# Nanobody designs against a Flavobacteriales HPt domain-containing protein

Target sequence: MVKTTYKHIDLNSLRENTFGNIPIEREIMHLFIDMVEDYIAILDKELPNKNWQELYDATHKIKPNVSMFGIYSLESIIVELENSFRNEENLERIEETAYVVLCAFKEIKEEVQLELNSMQNE

Starting nanobody, numbered sequentially along the chain: QVQLQESGGGLVQPGGSLRLSCAASGFTLSDYSTSWVRQAPGEGREWVSGIRSSDGSEDYADSVKGRFTIARDNVKNTLYLLMDSLKSDDTAVYYCAKLNILDFVLSGGPLFSWGQGTQVTVSS

Predicted structure:
């Protein structure tokens, strides 16, 4: 088994949930990439428009995947961002926090794609 | 209500055969990827075999390839595991499982819906 240390993701939890079944892991990773692409697009579009409800809904939707992919660095930040969108609080910092999250998810997408490529070549 | 009911387990001698059944209700079996997963005493769960909903393809763990066959009957809404050439290492509780990949990814729900399991004991 090739063990790659990633900046953001930790695949131990996913592998425990899937019992190490590669086809299941691959399908989950493809769906996750689609969700991340959608989340990035929503953040890019709706932050300037201050559509707090859509921003909340998208953040709430992606939040379980932070735990699923072992993205421990984002666990507290994603909850903070979700609450800020839900309650329309901390608006002075909300765009800065969302930008940090957006940049992290762009890197996370790259990491998941690298893992997918590694699984196909093995 | 999604329900999976396994049956067909029992005590068998090494080299023997068993057919496990999993009657599914609350969903159409062919619409979902489904699997058999087993758990030996004192061990974690081990994926055994599955059928993928997208193309009907079958897959097997290396430990059972050539000995086990997965099948489904869409009329009876039943998943089967035909086990041949059984060994003592095959002793386990065998679970039928429905994969909830979309719910898992989109909502963080459980990846599998499980049956209650059926005991297979391979002993001389």
């Amino acid at each position: 088994m090739v063990k790659t240390t990633y900046k953001h993701i930790d695949l131990n939890s996913l592998r425990e949930n899937t019992f190490g079944n590669i086809p299941i892991e691959r399908e989950i990773m493809h769906l996750f990439i689609d969700m991340v692409e959608d989340y990035i697009a929503i953040l890019d579009k709706e932050l300037p428009n201050k559509n707090w409800q859509e921003l909340y809904d998208a953040t709430h939707k992606i939040k379980p995947n932070v735990s699923m992919f072992g993205i421990y660095s984002l666990e507290s930040i994603i909850v903070e961002l979700e609450n800020s969108f839900r309650n329309e609080e901390n608006l002075e910092r909300i765009e800065e926090t969302a930008y940090v999250v957006l940049c992290a998810f762009k890197e996370i997408k790259e990491e998941v794609q690298l893992e997918l490529n590694s699984m196909q070549n093995e | 209500q999604v329900q999976l009911q396994e049956s067909g387990g029992g005590l068998v001698q090494p080299g023997g055969s068993l057919r496990l059944s999993c009657a599914a209700s609350g969903f159409t079996l062919s619409d979902y990827s489904t699997s058999w997963v087993r758990q030996a005493p004192g061990e974690g769960r081990e994926w055994v075999s599955g059928i993928r909903s997208s193309d009907g393809s079958e897959d097997y763990a290396d430990s059972v390839k050539g000995r086990f066959t997965i099948a489904r009957d869409n009329v009876k809404n039943t998943l089967y595991l035909l086990m041949d050439s059984l060994k003592s290492d095959d002793t386990a509780v065998y679970y039928c499982a429905k994969l909830n990949i979309l719910d898992f990814v989109l909502s963080g729900g459980p990846l599998f819906s499980w049956g209650q399991g059926t005991q297979v004991t391979v002993s001389s």

All structures and changes in binding were computed predictions, and none was measured experimentally.

## 1. I101Q

The starting nanobody was the first template, and its CDR3 residue I101 rested against target E27. With I101Q, the design was predicted to bind far more weakly. It could not be placed reliably on the target, perhaps because this position needed a nonpolar side chain.

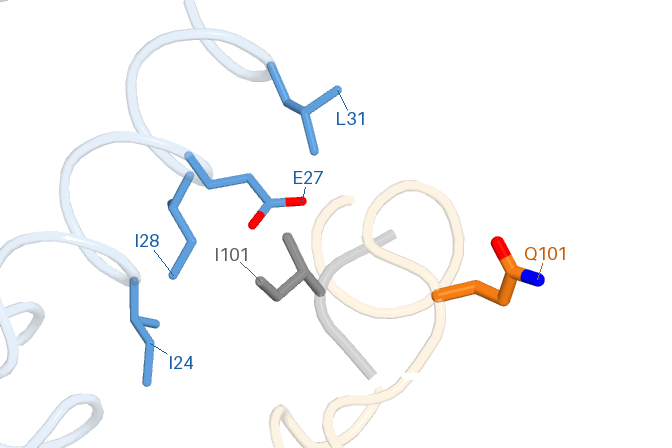
I101Q overlaid on the template's pose near target I24, E27 and I28, with the old side chain gray, the new one orange and target residues blue. Here and below, any dashes link polar atoms that lie close in one sampled model; the text follows the consensus of the predictions, so the two can differ.

## 2. R52S, I101V, F104S

In the template, R52 of CDR2 grazed target P23, while in CDR3 I101 met target E27 and F104 lay against N17, I28 and M68. Predicted binding was much weaker after the three replacements, and no dependable complex emerged. Losing the F104 ring was a plausible cause, though it was not isolated.

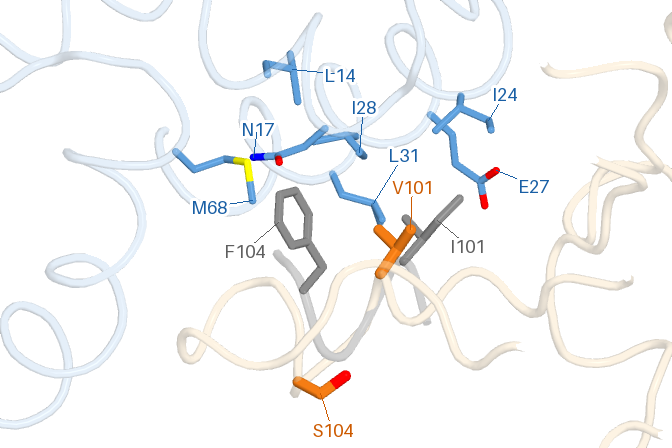
I101V and F104S beside target N17, E27, I28 and M68.

## 3. D31T, R52T, N100D

Neither D31 in CDR1 nor N100 in CDR3 had a lasting target contact, and R52 only brushed target P23. This design was predicted to bind more weakly. T52 skimmed target P23 and E27, while binder D59 gained contact with P23 and binder I101 with I24. These contacts did not explain the decline.

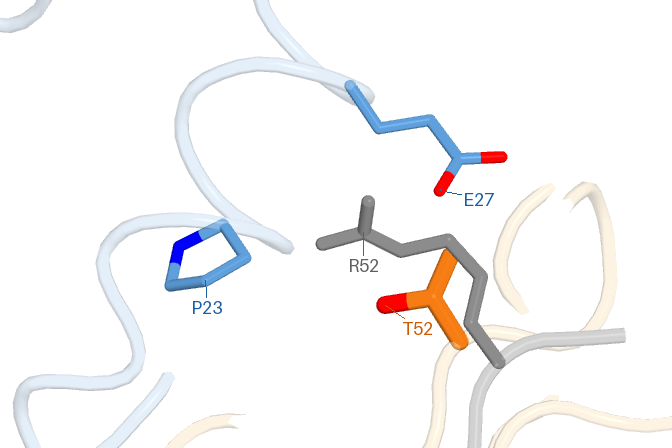
R52T beside target P23 and E27.

## 4. L111F

L111 in CDR3 sat against target T18 and I28. Phenylalanine here made predicted binding far weaker and left the nanobody's placement uncertain. Both side chains are hydrophobic, so the ring was probably too large or rigid for the space.

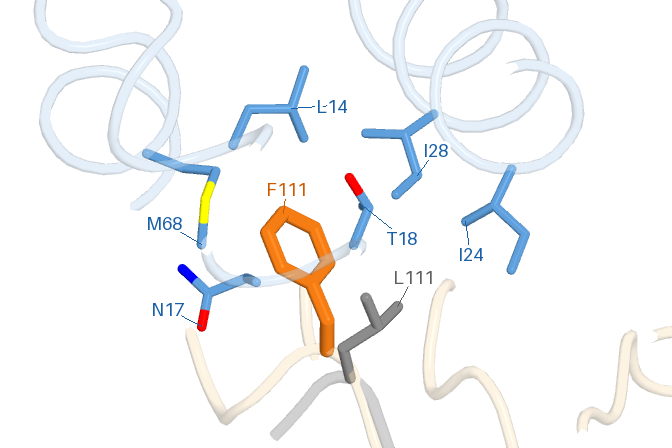
L111F among target T18, I24 and I28.

## 5. F104Y

This replacement added a hydroxyl to the CDR3 ring that touched target N17, I28 and M68. The design was predicted to bind more tightly and became the template. Y104 stayed against I28 and M68 and formed a hydrogen bond to N17. Tyrosine likely suited a hydrophobic patch with a polar amide at its edge.

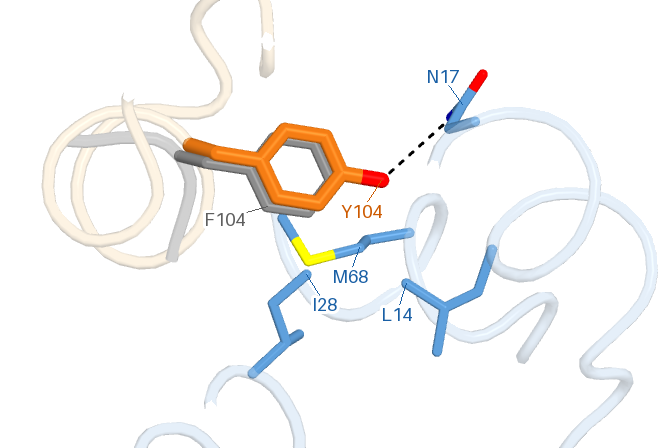
F104Y with target L14, N17, I28 and M68.

## 6. I101N, L106F, F112S

In the new template's CDR3, I101 contacted target E27 and I28, L106 met M35, and F112 met F19. Replacing all three gave much weaker predicted binding.

The nanobody shifted: F106 spread over target I28, L31, M35, N65 and M68, S112 hydrogen-bonded to N17, and N101 had no stable partner. Binder Y104 lost its hold on N17 and M68, and binder L102 left L31. The new contacts apparently could not make up for those displaced.

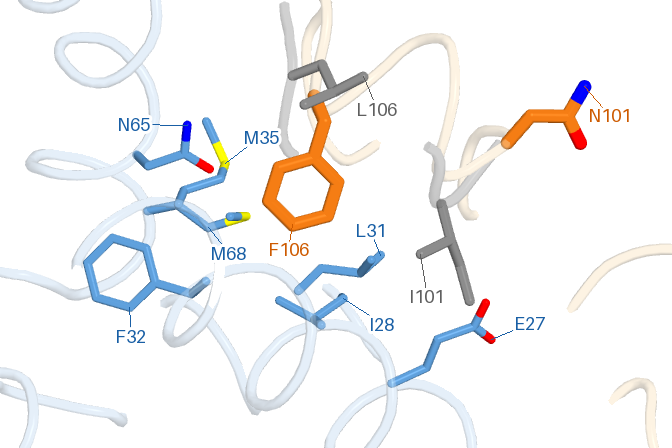
L106F and I101N near target E27, I28, L31 and M35.

## 7. I101V, Y104T, F112I

Three CDR3 side chains shrank: I101 beside target E27 and I28, Y104 beside N17, I28 and M68, and F112 beside F19. The design was expected to bind far more weakly, and its binding arrangement was unresolved. Removing two aromatic rings may have cost too much buried surface.

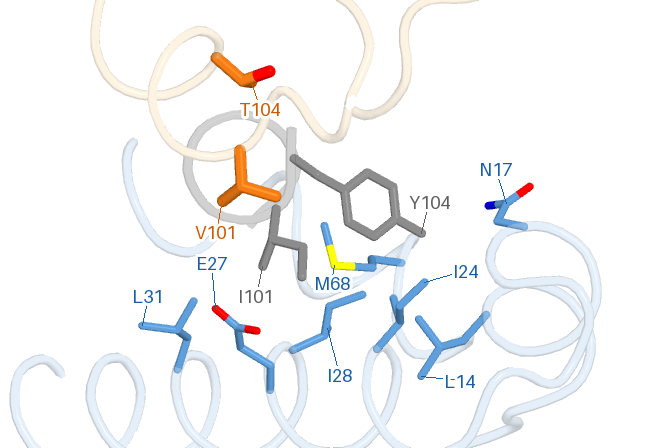
Y104T and I101V overlaid on the template's pose near target N17, E27, I28 and M68.

## 8. D31T, R52T, Y104F

Binder D31 had no regular partner, R52 lightly touched target P23, and Y104 hydrogen-bonded to target N17. Predicted binding weakened with these replacements. F104 still lay against N17, I28 and M68 but lacked the hydrogen bond, and neither threonine engaged the target. This agreed with design 5 on the hydroxyl's value, although D31T and R52T may have contributed.

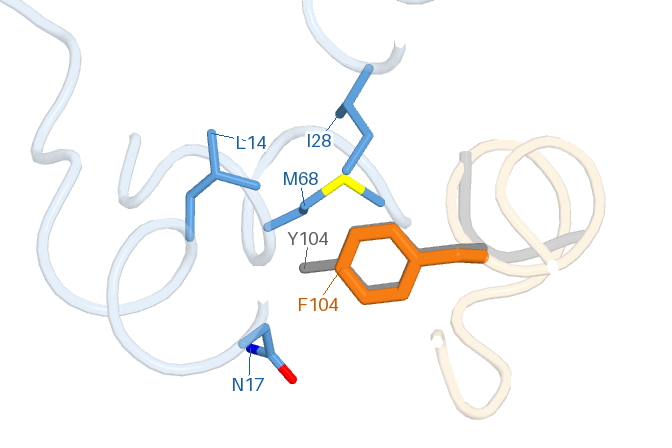
Y104F with target L14, N17, I28 and M68.

## 9. Y104L, L106H, L111W

Within CDR3, Y104 had contacted target N17, I28 and M68, L106 had met M35, and L111 had met N17, T18 and I28. The outcome was far weaker predicted binding, with no trustworthy placement. Crowding by W111 would fit design 4, but the other replacements could also have been responsible.

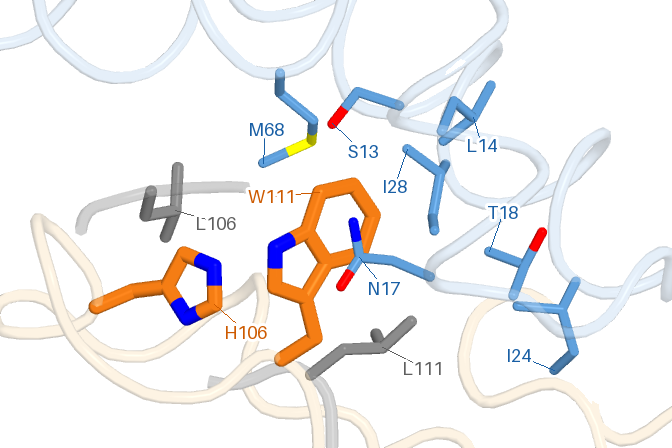
L111W and L106H with target N17, T18, I28 and M68.

## 10. V105L, S107W, F112L

V105 in CDR3 lay against target I28, L31 and M35, its backbone hydrogen-bonded to N65. Binder S107 grazed target P64, and F112 touched F19. This combination was predicted to bind much more weakly. No reliable complex was available to show why, though tryptophan's bulk or the lost ring at 112 were candidates.

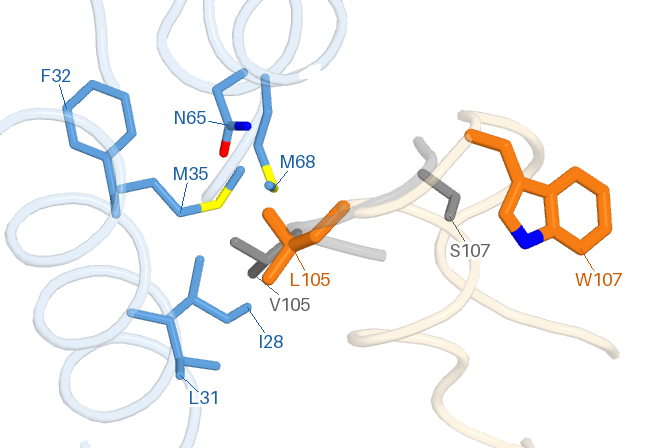
V105L and S107W near target I28, L31, M35 and N65.

## 11. S107T, L111Y, F112M

Binder S107 just reached target P64, L111 contacted N17, T18 and I28, and F112 rested on F19. Modelled binding was far weaker after the replacements, and the nanobody found no convincing position. Every design with an aromatic residue at 111 had fared badly, suggesting limited room there.

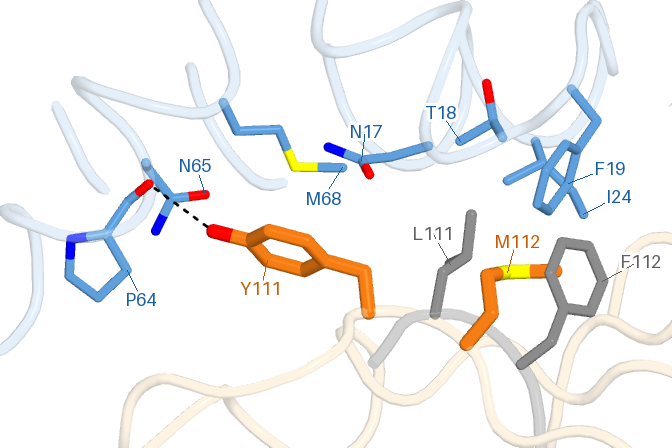
L111Y and F112M near target N17, T18 and F19.

## 12. V105L, S107T, F112Y

The template was still design 5, with V105 against target I28, L31 and M35, S107 near P64, and F112 on F19. The new design was predicted to bind more tightly, and all three replacements were carried forward.

Y112 touched target T18 and F19 and hydrogen-bonded to N21 and the T18 backbone. L105 kept L31, M35 and the backbone bond to N65, while T107 made no consistent contact. Binder S35 gained a hydrogen bond to target N21, and framework W47 gained a backbone-to-backbone bond with F19 and contact with G20. Binder V37, I101 and L102 lost target F19, E27 and L31, respectively. Better hydrogen bonding to the target's F19–N21 loop may have outweighed those losses, but no replacement was tested alone.

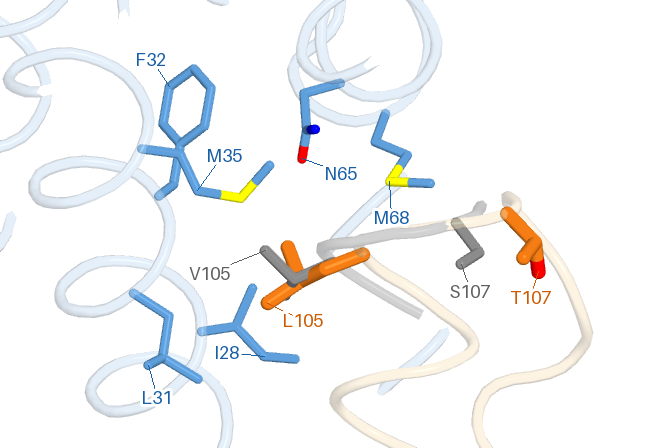
V105L and S107T near target I28, L31, M35 and N65.

## 13. Y104R

In this template, Y104 nestled against target L14, I28 and M68. With arginine there, the nanobody was predicted to bind far more weakly. R104 kept M68 and hydrogen-bonded to the backbone of target P64. Binder I101 and L105 gained contacts, but S35 and W47 lost their hydrogen bonds to the target loop. A flexible, charged chain seemed a poor substitute for a ring on this nonpolar patch.

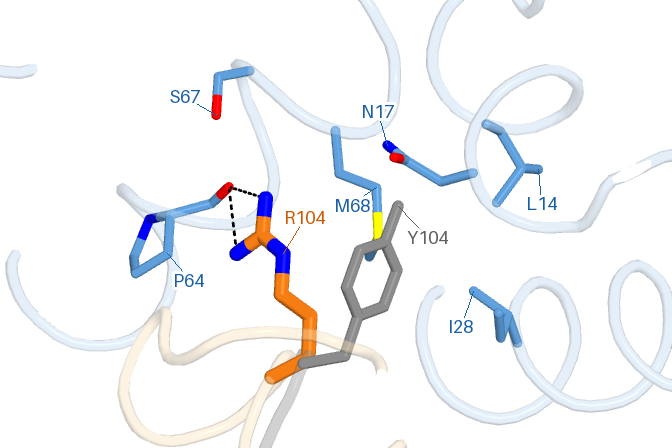
Y104R with target L14, I28, P64 and M68.

## 14. S33D, D55S, D59S

S33 in CDR1 brushed target I24 and E27. In CDR2, D55 had no persistent contact and D59 leaned on target P23. Tighter binding was predicted, and this design became the template.

D33 settled against I24, S55 stayed unengaged, S59 only skimmed P23, and binder R52 formed a salt bridge with target E27. Rearranging the nearby negative charges may have freed or oriented R52, although the individual contributions were not separated.

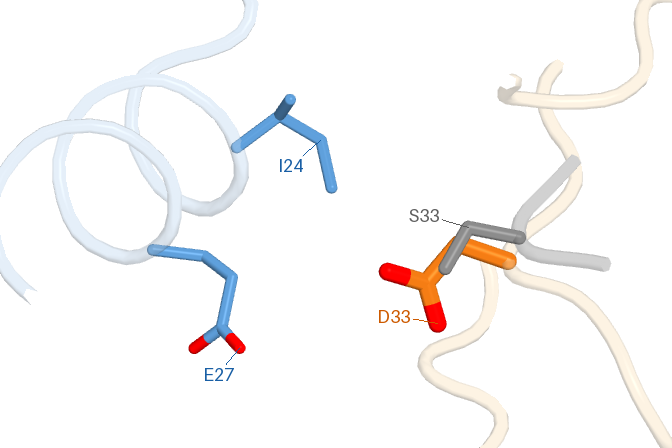
S33D beside target I24 and E27.

## 15. I101V, Y104L, L106I

Binder I101 now touched target I24, and L106 met K61. Y104 lay against target L14, N17, I28 and M68, hydrogen-bonding to N17. The design was predicted to bind more weakly and was not kept.

V101 retained I24, but L104 reached only M68, I106 merely grazed K61 and P64, and binder S35 lost its bond to N21. The missing tyrosine was a likely contributor.

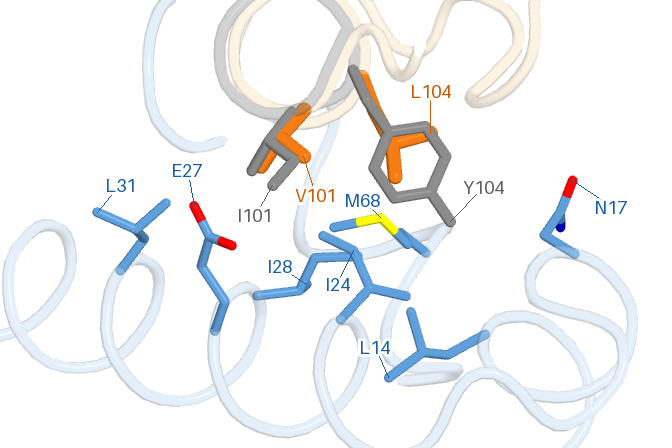
Y104L and I101V near target L14, N17, I24, I28 and M68.

## Final design and what the predictions favored

Design 14 was the best overall and was predicted to bind far more tightly than the starting nanobody. It carried S33D, D55S, D59S, F104Y, V105L, S107T and F112Y.

Final sequence: QVQLQESGGGLVQPGGSLRLSCAASGFTLSDYDTSWVRQAPGEGREWVSGIRSSSGSESYADSVKGRFTIARDNVKNTLYLLMDSLKSDDTAVYYCAKLNILDYLLTGGPLYSWGQGTQVTVSS

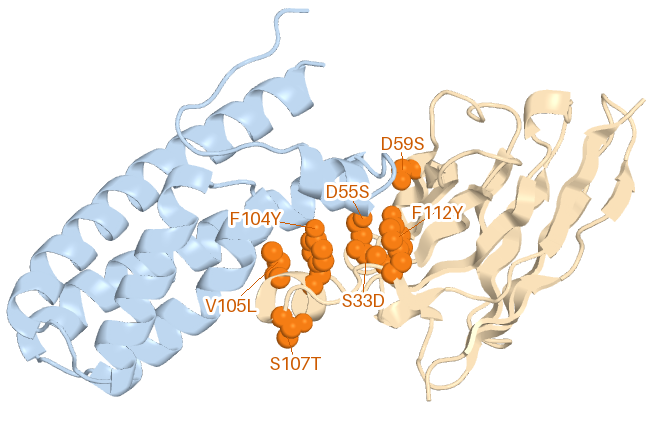
The final complex, with the target pale blue, the binder pale orange and side chains that differ from the start as orange spheres.

The predictions favored a largely hydrophobic CDR3 against the target's helices, with isoleucine at 101, leucine at 111 and, most clearly, tyrosine at 104, whose ring covered target I28 and M68 while its hydroxyl could reach N17. Leucines at 105 and 106 completed this surface.

At the target's F19–N21 loop, the preferred design used Y112, supported by S35 and framework R45, W47 and W114. Binder R52 supplied a positive partner for target E27. The evidence for Y112 and the salt bridge came only from combined replacements.

Single replacements argued against glutamine at 101, arginine at 104 and phenylalanine at 111. Less directly, the predictions disfavored other rings at 111 and any loss of the aromatic rings at 104 and 112.